# Tuning a minibinder against LptA

Target, the lipopolysaccharide export system protein LptA from Gammaproteobacteria: MKLLRLSALLLVGVLTQTTGYALTEDLKKQAQISADSQNIDLGKSIAIYKGNVKITQGSIEISADYLEVFNHGKRGEEVMVFSGKPAQFSQTMDDGARIAAKAQDIRFERANNLIKMSSDVAVQWGENTVSGDAISYDIVKRILDADGNPKNDEQVTTILQPKEDKQPKEDKKVDE

Starting design, a 63-residue helical minibinder: SLTAAERAALARAANRYILVKAMSPDDELEDELERIKEEVGDDEEEIARRFVEAFERYDREHQ

The two are predicted to dock like this:
């Protein structure tokens, strides 16, 4: 009863207009990239960037040792694969909450609106923290799925706040 | 042939195009490139010039 309603309310609240505002603002900004070397094949739609890879777009910041972008010739099915020790991603949401992720491998699937992270994964989203061996995040639904590593006795640690407005404490935003 | 300046501009656009496309919420830039190819046909130099112009306009609109 209360658990079910609280879980549904949290998921619905996250899926409202907050996601649209954050993506719209950053996606309106110029995407920039720097790297030590680049190999671009426009015909195959493959881009490889190696060494000190840095990407910015609005509040989005990404750093890695290696990035590959490809779509296997299928429009809208772009995949971005980052690796590093660690690779890192961060963004400031419209409500002022910050998301920050670290992992050795990060895969973004544009068609699925899905971020898959593996190997020594840590994600902080506002006051929420999640760690584990494999974490995936659905950008549209705002659903985070995490697994531990049973062979190394690693566990998933998830800390969720009861209300979404706690995520924007420092930016003075209130409930959606 | 493309001039040295035109080749440099093309290289700069090409280095970012695939990334920018992957991080874009829509297909506007890719649609424009397809339109350019259809309009120009086999003139690769003219396609390159029009692509650079379209990409630079896209960049200005997304600052």
């Amino acid at each position: 009863m209360k658990l079910l309603r609280l879980s549904a309310l949290l998921l619905v609240g996250v899926l409202t207009q907050t996601t649209g505002y954050a993506l719209t603002e950053d996606l309106k900004k110029q995407a920039q990239i720097s790297a030590d070397s680049q190999n671009i094949d426009l015909g195959k739609s493959i881009a490889i960037y190696k060494g000190n890879v840095k990407i910015t777009q609005g509040s989005i910041e990404i750093s890695a040792d290696y990035l590959e972008v490809f779509n296997h010739g299928k429009r809208g099915e772009e995949v971005m694969v980052f690796s590093g020790k660690p690779a890192q991603f961060s963004q400031t949401m419209d409500d002022g909450a910050r998301i920050a992720a670290k992992a050795q491998d990060i895969r973004f699937e544009r068609a699925n609106n899905l971020i898959k992270m593996s190997s020594d994964v840590a994600v902080q989203w506002g006051e929420n923290t999640v760690s584990g061996d494999a974490i995936s995040y659905d950008i549209v639904k705002r659903i985070l799925d995490a697994d531990g590593n049973p062979k190394n006795d690693e566990q998933v640690t998830t800390i969720l706040q009861p209300k979404e407005d706690k995520q924007p404490k420092e930016d003075k935003k209130v409930d959606e | 042939s493309l001039t040295a300046a035109e080749r440099a501009a093309l290289a700069r656009a090409a280095n970012r195009y695939i990334l920018v496309k992957a991080m874009s919420p829509d297909d506007e830039l890719e649609d424009e490139l397809e339109r350019i190819k259809e309009e120009v046909g086999d003139d690769e130099e003219e396609i390159a010039r029009r692509f650079v112009e379209a990409f630079e306009r896209y960049d200005r609109e997304h600052q």

The site lay mainly on LptA's strands. Binder helix 1 rested on a largely hydrophobic surface that included target I33, L42, I55, V69 and M80, and the following loop reached target L27. Acidic residues on helix 2 met target R75 and R110, while helix 3 touched target Q30.

All structures and binding effects here were computed, not measured. Each variant carried edits to the binder and was compared with the reference, the best design up to that point.

## Helix 1, its loop and the nearby charges

With L10Q+R12Q+P25D, predicted binding was much stronger than for the starting design. Position 10 stayed clear of the target, Q12 grazed target A31, Q32 and I33, and D25 gave up the proline's packing on target L27. The binder also shifted, bringing its N15 against target I33 and Y49. That reseating may explain more than the edited residues' own contacts, and no single edit could be credited. This variant became the reference, with all three edits carried forward.

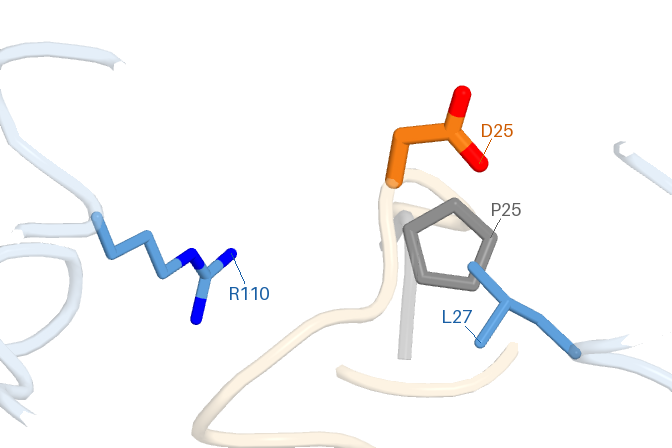
P25D near target L27 and R110, with the old side chain in gray, the new one in orange and target residues in blue. The close-ups each come from a single predicted structure, whose polar contacts are dashed; only those that persist from model to model count as bonds in the text.

S24R+E30R+F51Y ranked far lower, and the prediction found no reliable placement for the binder. In the reference, binder E30 formed salt bridges with target R75 and R110, S24 lay near that same R110, and F51 rested on target L42. Bringing two arginines toward an already positive patch probably caused repulsion, although the tyrosine's added hydroxyl could also have mattered.

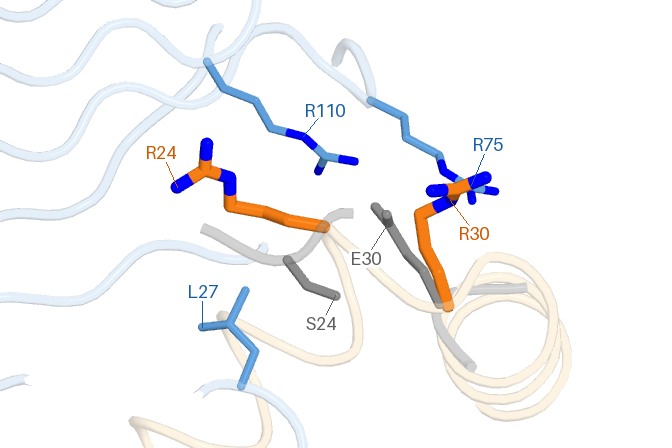
S24R and E30R near target L27, R75 and R110, with the variant laid onto the reference pose.

The variant A22F+M23F+K37H came out far behind in the prediction. Binder F22 spread beyond the alanine's partners, target V69 and M80, to E78, V79 and F108, while F23 left target L27 for I55 and I62. H37 lost the lysine's hydrogen bonds to target G43 and S45. The binder moved, and its Y17 came off target S45. Two adjacent rings may have pushed helix 1 out of position, a reminder that added contact need not mean a better fit.

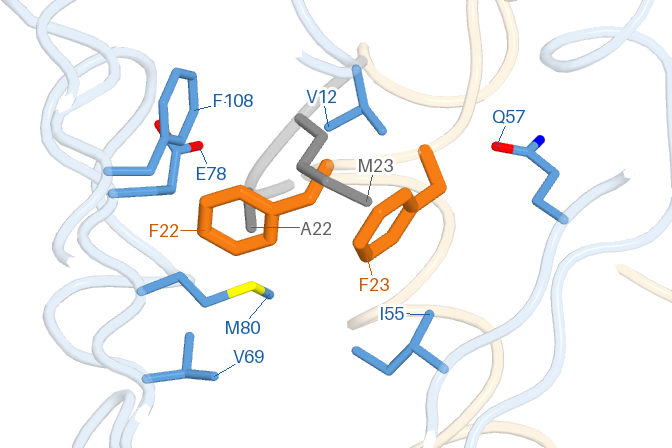
A22F and M23F among target I55, Q57, V69, E78, M80 and F108.

Predicted binding was much weaker for E30K+E44H+F51M, whose position on the target was uncertain. Binder K30 again reversed the charge facing target R75 and R110. The other edits changed two residues that had packed on target L42, with E44 also hydrogen bonding to its backbone. Both the charge pairing and the fit around that leucine may have suffered.

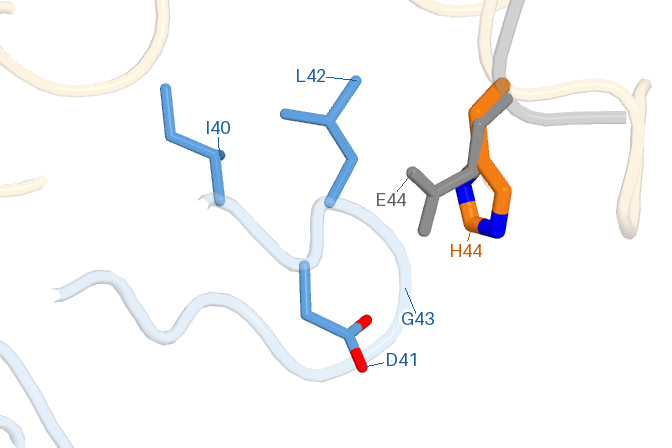
E44H beside target I40, D41, L42 and G43, with the variant superposed on the reference pose.

N15M+M23V fell far behind in the prediction and yielded no trustworthy complex. Binder N15 had packed on target I33 and Y49 and hydrogen bonded to the tyrosine, a polar role that methionine is poorly equipped to fill. Binder M23 had touched both target L27 and M80, and valine was plausibly too short to span them.

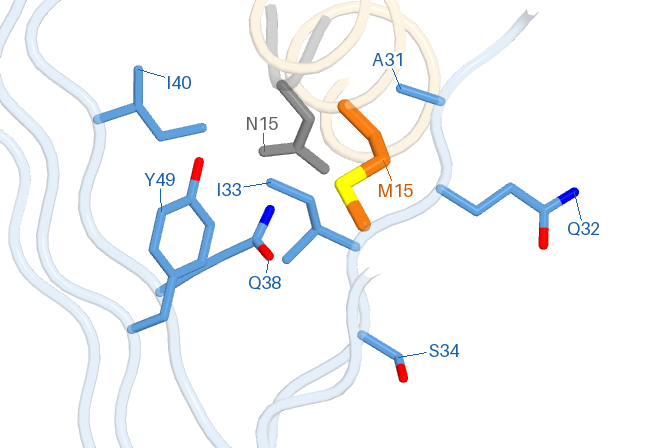
N15M near target I33, Q38, I40 and Y49, with the variant placed in the reference pose.

Q12Y+D31Y also ranked much lower, without a dependable binding mode. Binder Q12 had only skimmed target A31, Q32 and I33, so it was unclear whether a ring would fit there. The more evident cost was at binder D31, since a neutral tyrosine could not replace its salt bridge with target R75.

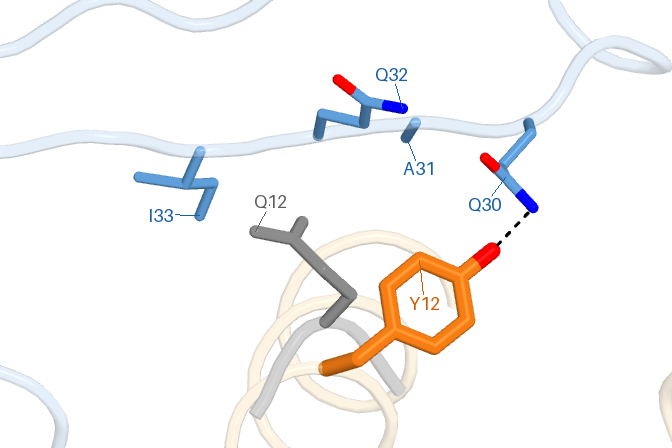
Q12Y next to target Q30, A31, Q32 and I33.

## Around target L42

A14G+D31G+E44S gave weaker predicted binding. Binder G14 retained only a trace of the alanine's packing on target I40 and L42, and G31 lost the salt bridge to target R75. S44 removed a negative charge from beside target D41, but also lost the hydrogen bond and most of the packing at target L42. These thinner contacts, perhaps together with glycine's tendency to loosen helices, apparently outweighed any relief from repulsion.

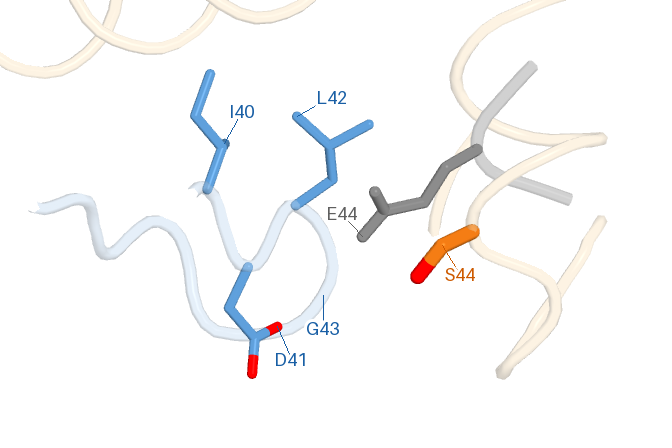
E44S alongside target I40, D41, L42 and G43.

For I18V+K37I+E44N, the prediction was far less favorable. Binder V18 kept target I40, A47 and V69 but no longer reached S45. I37 could not make the lysine's hydrogen bonds to target S45 and the backbone of L42 and G43. N44 looked well suited locally, hydrogen bonding to target D41 and that same backbone. Losses at positions 18 and 37 may have dominated, but the asparagine was never tested alone.

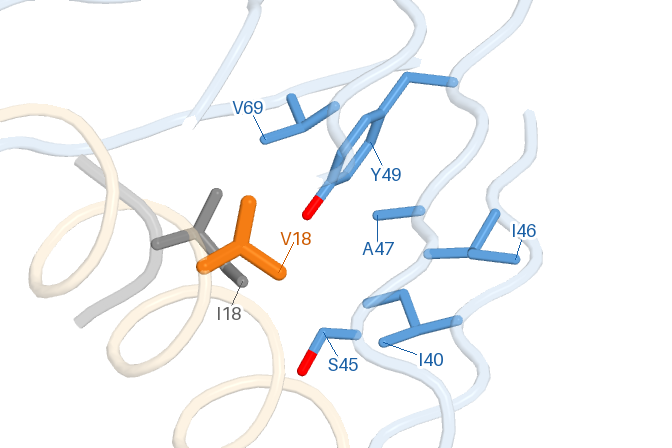
I18V among target I40, S45, I46, A47, Y49 and V69.

The combination D31V+E34P+E44V ranked far below the reference and could not be placed with confidence. The valines removed the side chains that had bonded to target R75 and the backbone of target L42. Binder E34 had hardly touched target S45, but a proline, which lacks the backbone NH, could have distorted helix 2.

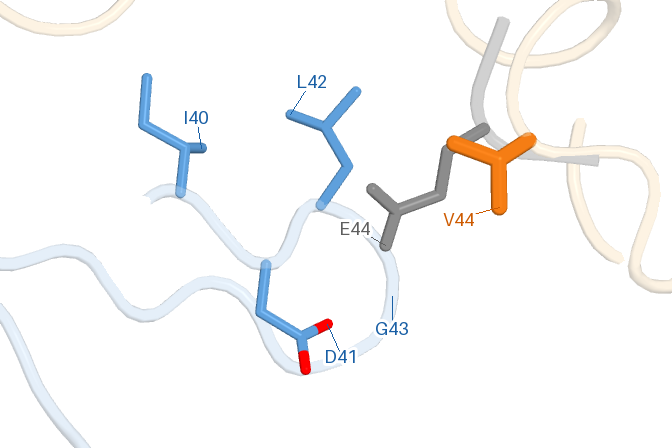
E44V near target I40, D41, L42 and G43, with the variant overlaid on the reference pose.

Predicted binding dropped steeply with R16P+E44L+Y58F, and no clear pose emerged. Binder R16 had packed on target Q30, and a proline there risked kinking the main binding helix. L44 offered a hydrophobic partner for target L42 but no side-chain hydrogen bond. F58 removed the hydroxyl from a ring that had rested on target K28. The proline was a likely culprit, though not a proven one.

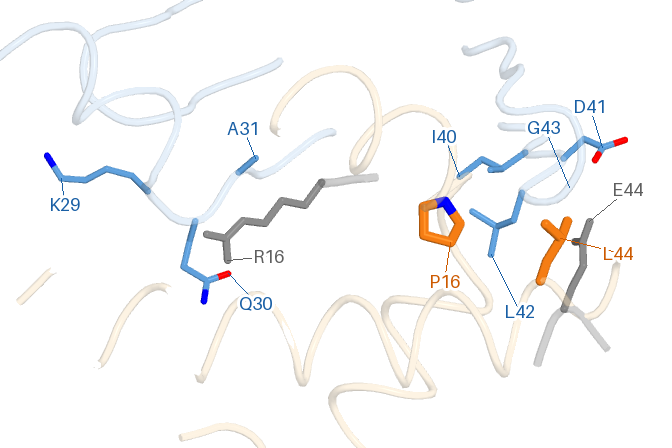
E44L and R16P with target K29, Q30, A31, D41 and L42, the variant laid onto the reference pose.

## The polar rim

Q12D+K21R+S24G came out well behind in the prediction, with its placement unresolved. Binder K21 had formed a salt bridge with target E78 and a backbone hydrogen bond to target R110, while sitting close to the positive charges of target R75 and R110. Arginine's bulkier tip may have fitted poorly there. Binder G24 could have loosened the loop, and D12 introduced a charge near target A31 and I33.

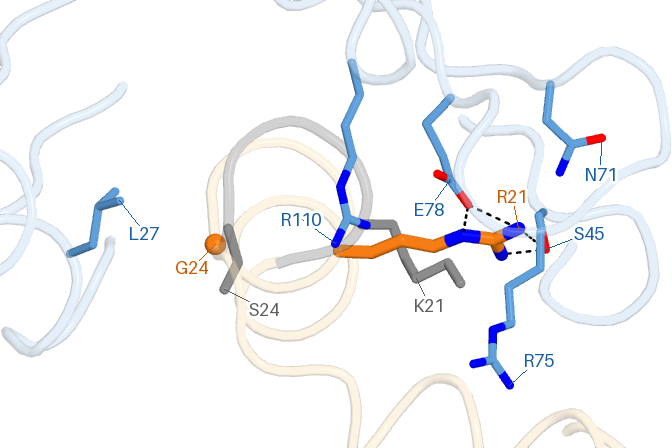
K21R and S24G near target L27, S45, R75, E78 and R110.

Q12M+E30N+E44S ranked much lower. Binder M12 found no lasting partner, whereas S44 hydrogen bonded to the backbone of target L42 and G43. N30 lost the salt bridges to target R75 and R110, and binder Y17 and I18 both stopped packing on target S45. Alongside the earlier charge reversals, this suggested that position 30 needed a negative charge, and that polarity alone was insufficient.

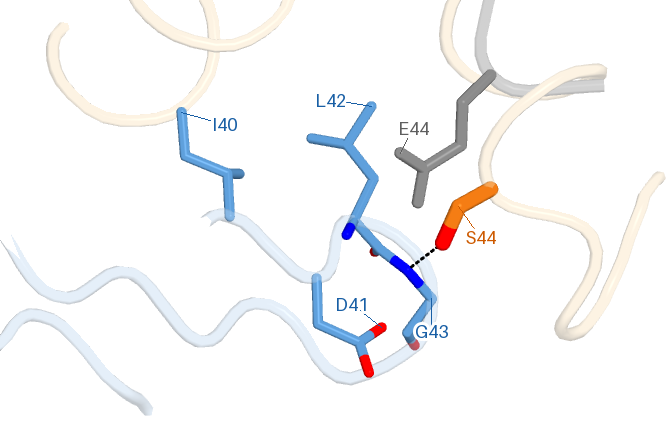
E44S next to target I40, D41, L42 and G43.

With Y17V+A48K, predicted binding was far weaker and the binder's orientation doubtful. Binder Y17 had packed on target L42 and S45 and hydrogen bonded to the serine. Valine had neither the reach nor the hydroxyl for this. Binder K48 put a long, charged side chain where alanine had just brushed target L42, possibly crowding the area.

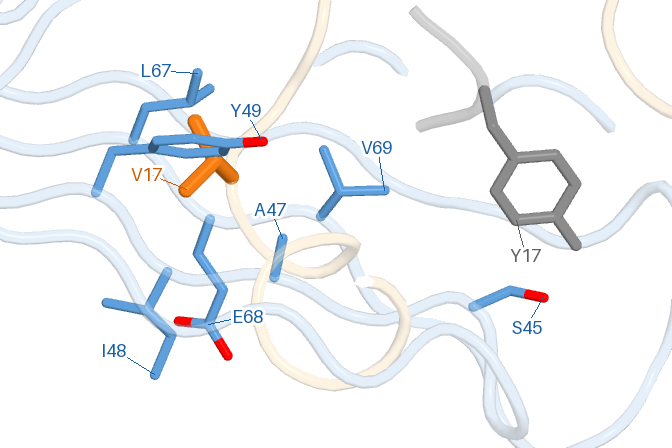
Y17V near target S45, A47, Y49 and V69, with the variant set onto the reference pose.

E34K+A48S finished far behind in the prediction. Binder K34 lost a faint contact with target S45, and S48 touched target L42 as lightly as the alanine had. Elsewhere, binder K21 came off target S45 while M23 gained target I55 and Q57. These modest changes did not explain so large a drop.

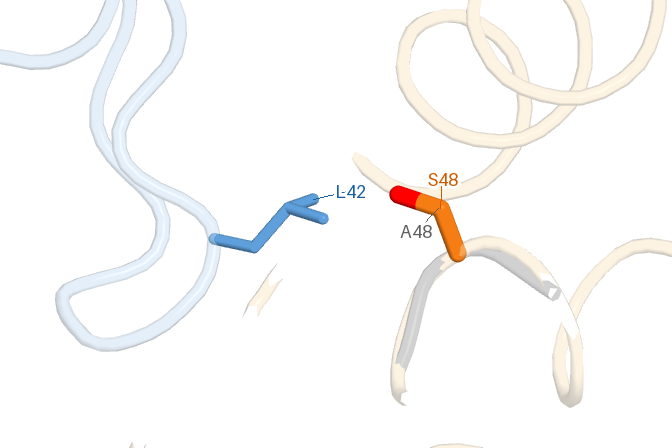
A48S beside target L42, with the reference binder laid onto the variant's pose.

## The helix 1 face and the adjoining loop

Y17W+S24N ranked far lower and produced no convincing complex. Tryptophan kept an aromatic ring at binder position 17, but one that was larger and lacked the hydroxyl. As with valine, the tyrosine's fit against target S45 may have been lost. Binder N24 also enlarged a residue lying near target L27 and R110, so either edit could have been responsible.

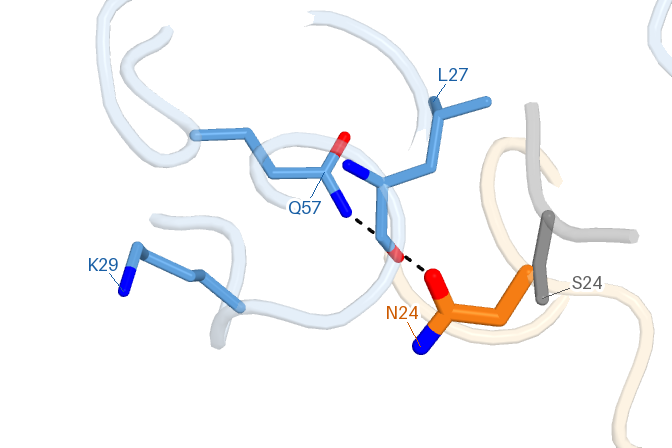
S24N near target L27, K29 and Q57.

Predicted binding was much weaker with T3S+N15T+H62R, again without a reliable pose. Neither binder T3 nor H62 had held a contact in the reference, which pointed toward N15T. Threonine can hydrogen bond, but it is shorter and branches next to the backbone. Together with the methionine variant, this suggested that target I33 and Y49 suited both the shape and the polarity of asparagine.

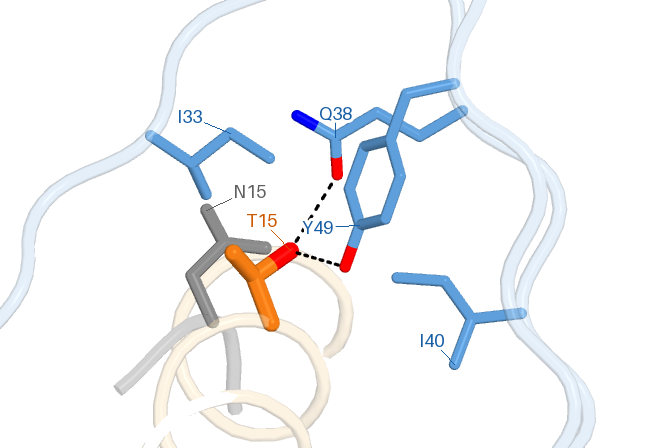
N15T among target I33, Q38, I40 and Y49.

M23W+E56R gave stronger predicted binding. Binder W23 kept the methionine's contacts with target L27 and M80, extended to I60, I62 and F108, and hydrogen bonded to target Q57. A broad indole ring with an NH donor seemed to suit this hydrophobic pocket and its polar edge. The earlier phenylalanine lacked that donor and had arrived with a bulky neighbor. Position 56 made no lasting contact before or after, so W23 was the likelier source of the gain, although it was not isolated. Both edits were carried forward into the new reference.

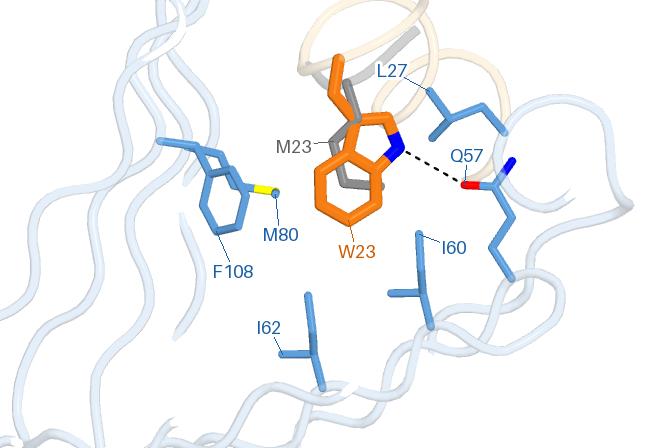
M23W surrounded by target L27, Q57, I60, I62, M80 and F108.

L19Y+E30R+E34D ranked far below this new reference, and its pose was uncertain. Binder L19 had packed on target I33 and I55, where a larger ring with a hydroxyl may have fitted badly. R30 once more set a positive charge against target R75 and R110, while D34 shortened a residue that had only grazed target S45. The reference was kept.

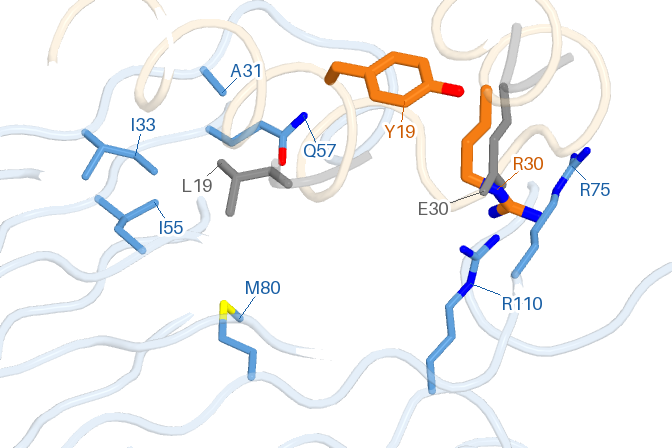
L19Y and E30R near target I33, I55, R75 and R110, with the variant laid onto the reference pose.

## What LptA wants from a binder

The best design carried L10Q+R12Q+P25D+M23W+E56R and ranked far above the start, with a confidently predicted interface.

Its sequence: SLTAAERAAQAQAANRYILVKAWSDDDELEDELERIKEEVGDDEEEIARRFVEAFRRYDREHQ

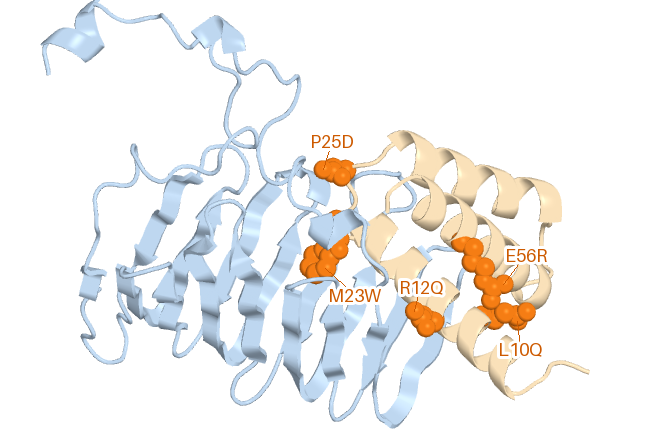
The whole final complex, with the target in pale blue, the binder in pale orange and side chains that differ from the start as orange spheres.

Because edits came in groups, preferences at single positions remained inferences. The predictions favored a closely fitted helix 1, with small alanines at binder positions 14 and 22 and aliphatic I18 and L19 on the target's hydrophobic strands. Binder N15 and Y17 combined packing with hydrogen bonds to target Y49 and S45, respectively. Tryptophan was favored at position 23, filling the pocket around target M80 while bonding to Q57.

Around that core, the predictions favored acidic binder E30 and D31 facing the target's arginines, and binder K21 paired with target E78. At the target's L42 loop, they favored retaining the hydrogen bonds of binder K37 and E44 and the packing of F51. They argued against removing or reversing the acidic charges at positions 30 and 31, placing proline or glycine within the helices, and enlarging positions 22 and 23 together.